The nanobody discussed here covers a mostly helical patch, with a short stretch of loop, on a rhodanese domain-containing protein from Wallemia. The surface mixes charged and polar side chains with small and medium-sized hydrophobic ones. All structures and effects on binding come from computation, so however reasonable they look, none has been measured.

The target sequence is: MNFVQYKDIKPLTEAPTEDKVLIDVREPNEVIQGSIPSSYNLPLSKFEHALDLDDAEFKNLYGFNNPASGNDHKRDSIFFCLSGKRAAIACDLATKRGIKNIHNYQGSYADWLANEQAREQKALD

The starting nanobody is: QVQLQESGGGLVQAGGSLRLSCAASGSIFADGVTTWYRQAPGKQREWVATMLSPDFIEYASSVEGRFTLSRDNAKNTVYLQMNSLKPEDTAVYYCNLIKNGRLYWGQGTQVTVSS

This is the structural model for those sequences.
Amino acid sequence: MNFVQYKDIKPLTEAPTEDKVLIDVREPNEVIQGSIPSSYNLPLSKFEHALDLDDAEFKNLYGFNNPASGNDHKRDSIFFCLSGKRAAIACDLATKRGIKNIHNYQGSYADWLANEQAREQKALD
Amino acid sequence: QVQLQESGGGLVQAGGSLRLSCAASGSIFADGVTTWYRQAPGKQREWVATMLSPDFIEYASSVEGRFTLSRDNAKNTVYLQMNSLKPEDTAVYYCNLIKNGRLYWGQGTQVTVSS
């Protein structure tokens, strides 16, 4: 498990790539109020069950390729939540499933918002 | 304009208790997500507790069982009850509110726990 920072996340929100996926493990009622752009929601409450789905069903429900698929060993999975606690749990669960290339955005959505608001303020100066 | 104001900090002996308050104006805490962080001198900001809803509150392992987060909607105030305080709890404590895709911070309140 590797830790990543806002500077690693921001480019992905502006130019998403197929080799990296941002995964928001918060519950849907939190995500309704906002999330990191280009992210997909896989709630921690559904996490283990979702990884057991076949690839077509997973993609249909969550909008991205199942990271536990035997065909997806090159893609980086970047987990985040609000403040880092749930993301760390998701990273541990993913590791136990043998998923490779796991990253934890520990500052998570709170850090994202802090940085985005700081950028907005500088743009107004 | 949304403003948050922490209060209730101070000097306390180890084993003692303090209750921090975070009062809001310009927005209400209901339907938002409220978090307390703390920062000791020379250290990175540390997450303490988050109220996702009145029924879903998460705590850092370092404070679980000792700190309790609550909200009084009538007073538009969030409280952090801190019991069994340790010198390691010494820090400036900040509340924040995330609502409608915006994050708001208070100015912070100092908590000092002497041995």

Residues are numbered sequentially along each chain, without an antibody numbering scheme. Each design is made from the best one so far, which I call the working design, and is compared with it.

The first design puts isoleucine in place of Leu52, in the binder's CDR2, and comes out ahead in the prediction. The starting nanobody cannot be placed reliably on the target, whereas this one has a defined position, with Ile52 against the target's Glu30. Isoleucine branches closer to the backbone than leucine, which may suit the carbon stem of that glutamate, but there are no earlier contacts to compare. This becomes the working design.

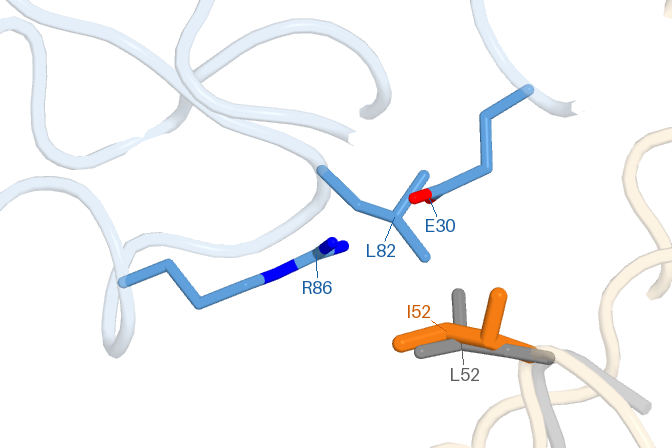
Isoleucine in place of Leu52 near Glu30, Leu82 and Arg86, with the old side chain gray, the new one orange and the target's residues blue. Each close-up shows one of several predicted models, with close polar atoms joined by dashes; the discussion ignores those that don't recur across predictions.

Next come proline in place of Val33 in CDR1, and glutamine in place of Asn100 and isoleucine in place of Leu103 in CDR3. Together they come out far ahead in the prediction. Pro33 rests on the target's Leu82 as valine did, and Gln100, like asparagine, only grazes the target's Gln33. Ile103 keeps leucine's contacts with the target's Ala110 and Leu113 and its backbone hydrogen bond to Gln117, while adding Ala114. The binder's Thr50 also gains a hydrogen bond to the target's Ser83. A closer hydrophobic fit or a stiffer CDR1 could contribute, but no single mutation can be credited. All three are carried forward.

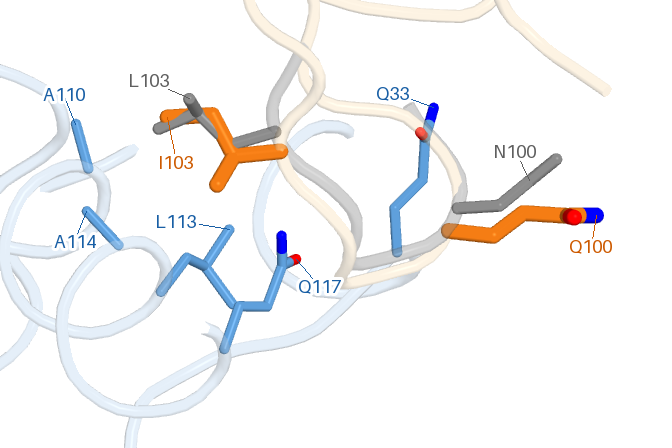
Isoleucine in place of Leu103 and glutamine in place of Asn100, with the target's Gln33, Ala110, Leu113, Ala114 and Gln117.

With serine in place of Thr35 (CDR1), arginine in place of Glu58 (CDR2) and methionine in place of Ile103, the prediction puts the binder far behind. It no longer has a reliable position on the target. In the working design, Thr35 just brushes the target's Ser83, Ile103 sits on the hydrophobic patch around Leu113, and Glu58 lies against Lys85 and Arg86, forming a salt bridge with the latter. An arginine facing those positive residues is an obvious suspect, although the other mutations may share the blame.

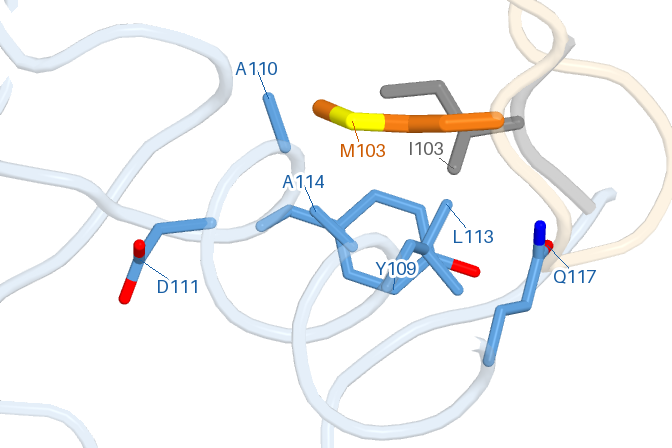
Methionine in place of Ile103, laid onto the earlier design's pose, near the target's Ala110, Leu113, Ala114 and Gln117.

Threonine in place of Arg102, in CDR3, comes out far behind on its own. The arginine lies along the target's Gln117 and forms a salt bridge with Glu120. Threonine is short and neutral, so it loses the bridge and hardly reaches Gln117, and the neighbouring Ile103 loses touch with Ala114. The long, positive side chain seems both to supply a charge pair and to help seat the loop.

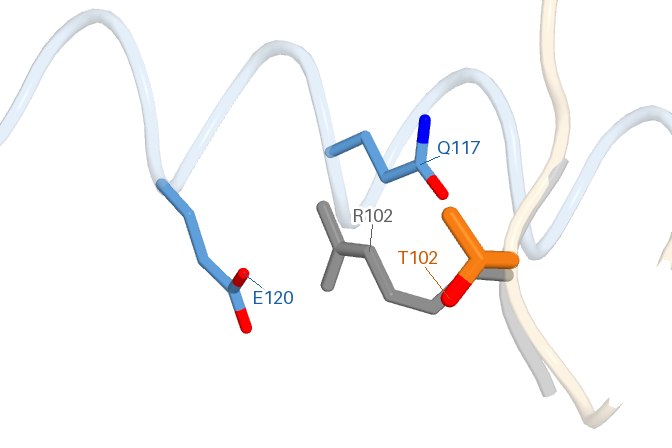
Threonine in place of Arg102, with the target's Gln117 and Glu120.

A design with serine in place of Ile103 falls far behind in the prediction. The backbone hydrogen bond to the target's Gln117 survives, but the contacts with Ala110, Leu113 and Ala114 disappear. A small polar side chain has little to offer this nonpolar face of a helix, and the hydrogen bond apparently cannot make up the difference.

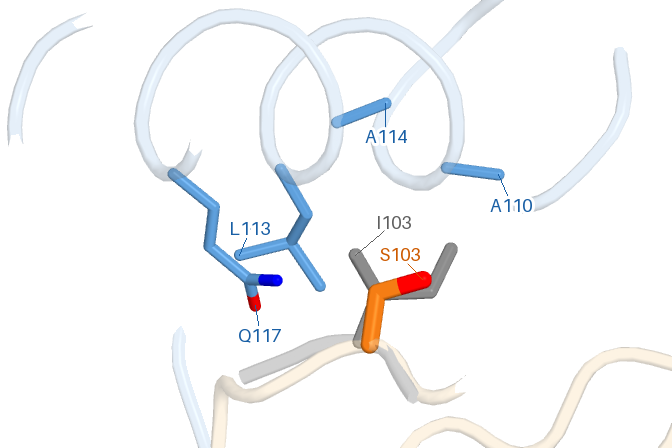
Serine in place of Ile103, with the target's Ala110, Leu113, Ala114 and Gln117.

Another design combines glutamine in place of Glu58 and glutamate in place of Tyr59, both in CDR2, with serine in place of Gly101 in CDR3. It comes out far behind, with no dependable placement on the target. The working design has Glu58's salt bridge to the target's Arg86, a hydrogen bond from the backbone of Tyr59 to Lys85, and a hydrogen bond between the backbones of Gly101 and the target's Gln33. Losing a charge could matter, as could adding a side chain where glycine lets two backbones approach, but this design cannot separate the effects.

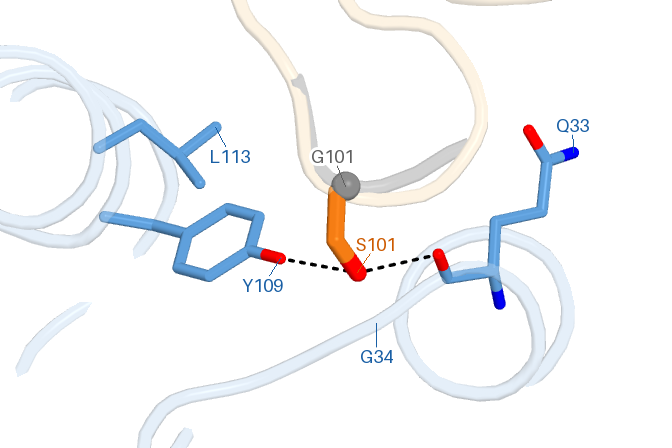
Serine in place of Gly101, with the target's Gln33, Gly34, Tyr109 and Leu113.

Taken alone, glutamine in place of Glu58 comes out behind in the prediction. It still lies against the target's Lys85 and Arg86, but the salt bridge is gone. Since the two side chains are nearly the same shape, the negative charge is probably what counts. The setback is smaller than in the previous design, suggesting that one or both of the mutations at 59 and 101 add to the damage there.

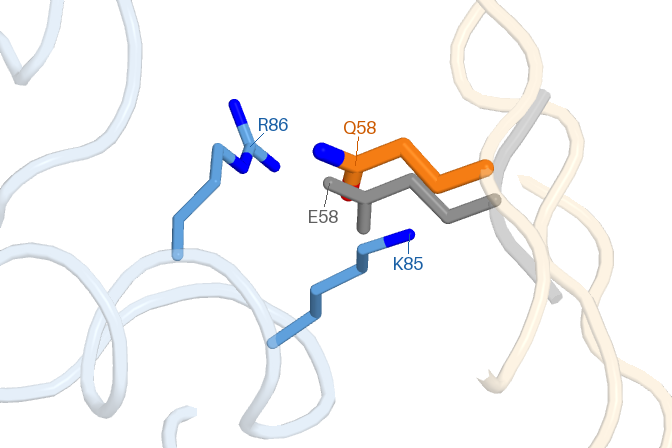
Glutamine in place of Glu58, with the target's Lys85 and Arg86.

Arginine in place of Ile52 leaves the binder far behind in the prediction. Isoleucine sits against the target's Glu30, so one might expect arginine to form a salt bridge, yet no reliable complex emerges. Its length or the nearby Arg86 of the target could be the trouble, though there are no new contacts to confirm this. Since even leucine gives no defined placement in the starting sequence, the position looks sensitive to shape.

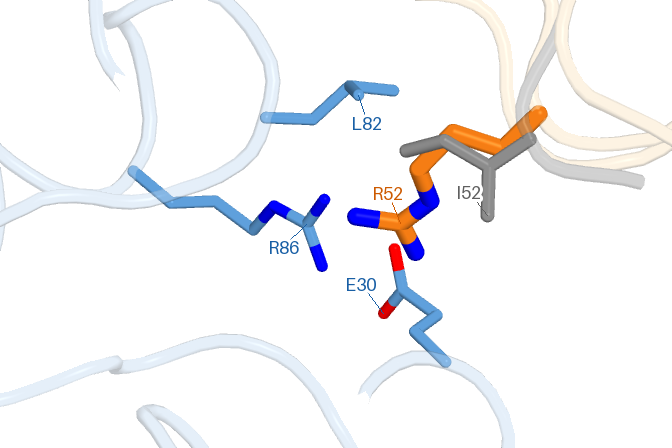
Arginine in place of Ile52, with the target's Glu30, Leu82 and Arg86.

The next design has isoleucine in place of Gly32 and tyrosine in place of Pro33, both in CDR1, plus leucine in place of Tyr59. It comes out behind. Position 32 makes no lasting contact with either residue, and Leu59 keeps the backbone hydrogen bond to the target's Lys85. Tyr33 retains the contact with Leu82, leans on Glu30 and hydrogen bonds to Arg26 and Glu30, while the binder's Ile103 adds packing against Gln117. The richer contacts do not explain the result. A cost in loop conformation is possible but unproven.

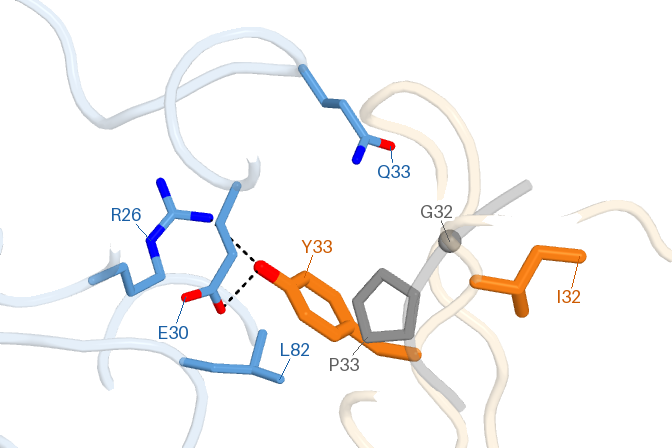
Tyrosine in place of Pro33 and isoleucine in place of Gly32, with the target's Arg26, Glu30, Gln33 and Leu82.

Leucine in place of Thr35 moves the binder ahead in the prediction. Where threonine brushes only the target's Ser83, leucine also reaches Leu82 and Ala110, though all these contacts are light. A somewhat larger, nonpolar side chain plausibly fills spare room between the target's loop and helix. Leu35 joins the working design.

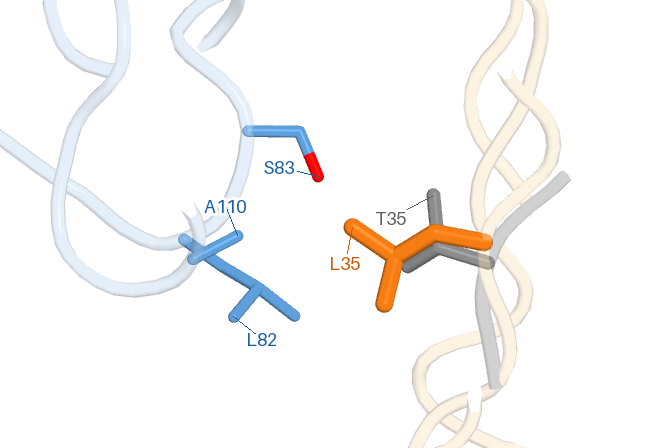
Leucine in place of Thr35, with the target's Leu82, Ser83 and Ala110.

Aspartate in place of Phe56, in CDR2, comes out about level with the working design. The phenylalanine ring rests against the target's Arg86, whereas aspartate finds no consistent partner despite its complementary charge. The ring's contact therefore seems dispensable, at least with this replacement. The working design keeps Phe56.

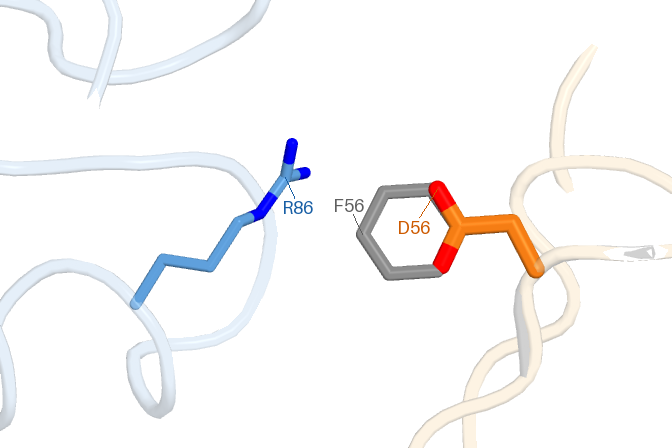
Aspartate in place of Phe56, with the target's Arg86.

Combining arginine in place of Pro33, aspartate in place of Gly101 and phenylalanine in place of Arg102 puts the binder behind in the prediction. Arg33 still contacts the target's Leu82. Asp101 keeps glycine's light contacts with the target's Tyr109, Leu113 and Gln117, but loses the one with Gln33. Phe102 lies against Gln117 as arginine does, but cannot form the salt bridge to Glu120. That loss fits the threonine result at 102, although it is not isolated here.

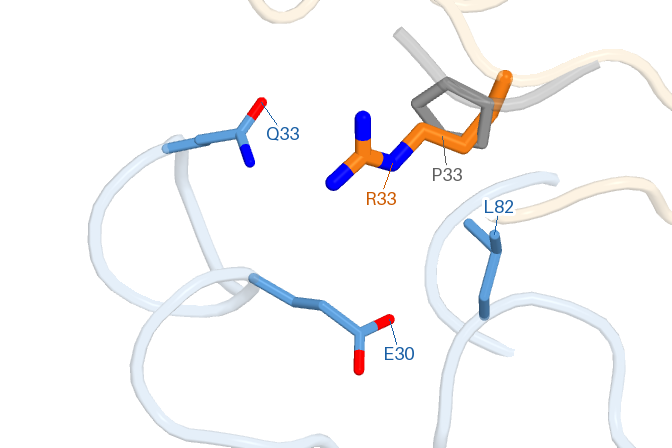
Arginine in place of Pro33, with the target's Glu30, Gln33 and Leu82.

With tyrosine in place of Leu35, the design comes out far behind. The ring presses more firmly on the target's Leu82, but the light contacts with Ser83 and Ala110 go. Elsewhere, the binder's framework residue Trp47 leaves Lys85, Thr50 loses its hydrogen bond to Ser83, and Ile103 leaves Ala110. Such scattered losses suggest that the ring is too large and props the surfaces apart.

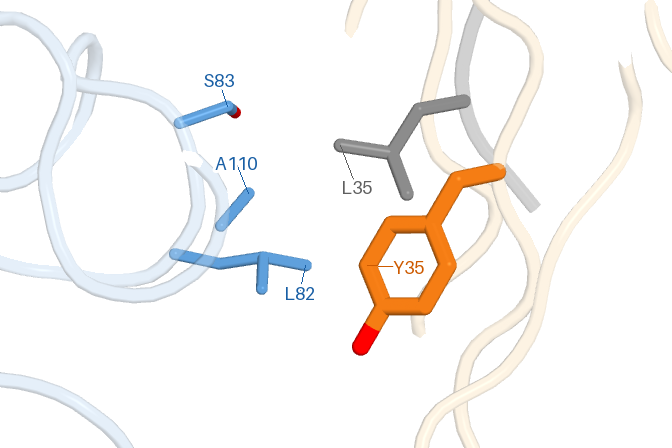
Tyrosine in place of Leu35, with the target's Leu82, Ser83 and Ala110.

Tryptophan in place of Ile103 ends up far behind in the prediction. It keeps the backbone hydrogen bond to the target's Gln117 and contacts Ala110 and Ala114, but misses Leu113. Read alongside the serine result, this suggests that the site needs a hydrophobic side chain of the right shape, and that a broad, flat ring fits less well than a compact, branched one.

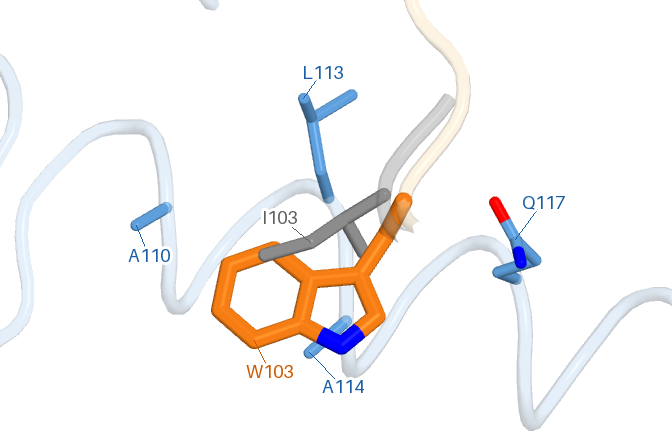
Tryptophan in place of Ile103, with the target's Ala110, Leu113, Ala114 and Gln117.

The prediction puts phenylalanine in place of Leu35 far behind. It makes firmer contact than leucine with the target's Leu82 and Ala110, but loses Ser83, and the binder's Ile98 in CDR3 comes off Ala110. Phenylalanine lacks tyrosine's hydroxyl and still does badly, so the bulk of the ring is the likely shared problem. Both aromatics gain local packing while their neighbours lose it.

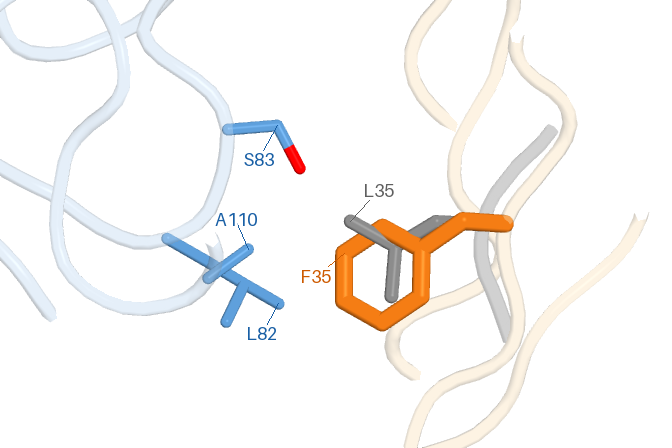
Phenylalanine in place of Leu35, with the target's Leu82, Ser83 and Ala110.

A design with leucine in place of each of Pro33, Phe56 and Arg102 comes out far behind. Leu33 keeps the contact with the target's Leu82, while Leu56 loses the one with Arg86. Leu102 only skims Gln117 and has no charge to pair with Glu120. Given that losing the ring at 56 makes little difference with aspartate, and losing Arg102 is costly with threonine, position 102 is the likeliest cause, though the others cannot be cleared.

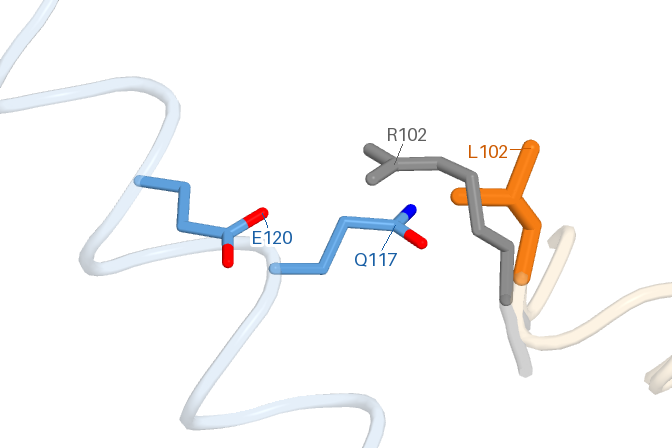
Leucine in place of Arg102, with the target's Gln117 and Glu120.

Asparagine in place of Asp31 in CDR1, serine in place of Ile98 and alanine in place of Ile103 together come out far behind in the prediction. The binder can no longer be placed with any certainty. In the working design, Asp31 only grazes the target's Gln33, but both isoleucines sit on Ala110 and Leu113, with Ile103 also covering Ala114. Shrinking both probably strips away much of the hydrophobic contact, in line with the serine result at 103, although the individual contributions are unknown.

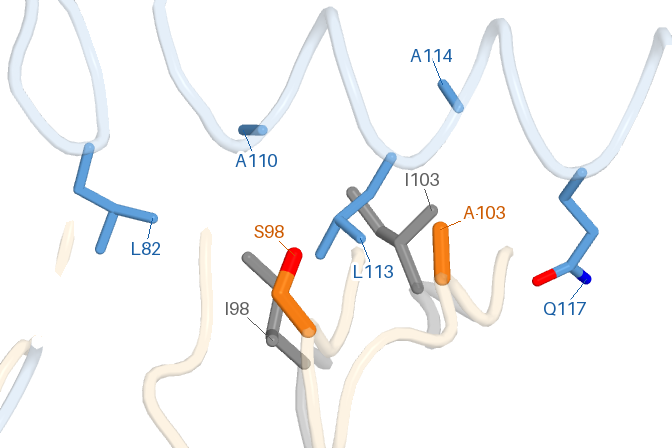
Alanine in place of Ile103 and serine in place of Ile98, with the target's Leu82, Ala110, Leu113, Ala114 and Gln117.

The best design overall is the working design carrying Pro33, Leu35, Ile52, Gln100 and Ile103. It comes out far ahead of the start in the prediction and has a confidently modelled interface.

Its sequence is: QVQLQESGGGLVQAGGSLRLSCAASGSIFADGPTLWYRQAPGKQREWVATMISPDFIEYASSVEGRFTLSRDNAKNTVYLQMNSLKPEDTAVYYCNLIKQGRIYWGQGTQVTVSS

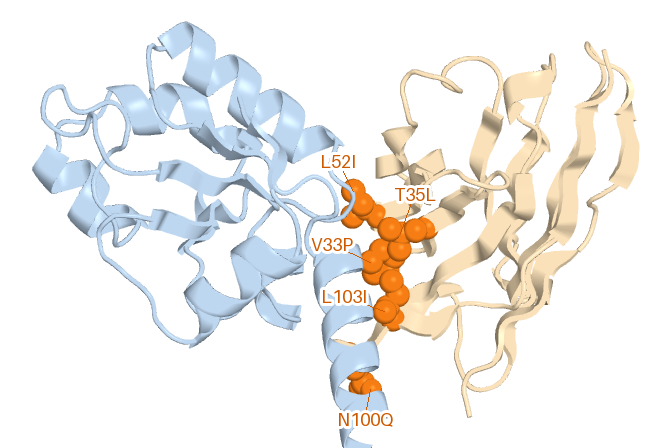
The whole final complex, with the target pale blue, the binder pale orange and the side chains that differ from the start shown as orange spheres.

For this target, the predictions favor compact hydrophobic side chains combined with well-placed charges. The binder's Ile98 and Ile103 cover the target's Ala110 and Leu113, with Ile103 also reaching Ala114 and hydrogen bonding through its backbone to Gln117. Isoleucine suits position 52, against the target's Glu30, and leucine suits position 35, close to where Pro33 meets the target's Leu82.

The favored charges are a long, positive side chain at binder position 102, for the target's Glu120, and a negative one at 58, for Arg86. In the final model, the target's Lys85 also forms a salt bridge with the framework's Glu64, takes a hydrogen bond from the backbone of Tyr59 and lies against Trp47, while the binder's Thr50 hydrogen bonds to Ser83. These supporting contacts are not tested individually, and position 56 appears more forgiving.

The predictions argue against aromatic rings at 35, a small polar residue or tryptophan at 103, arginine at 52, and removing the charge at 58 or 102. They favor side chains that fit the available space while leaving their neighbours' contacts intact.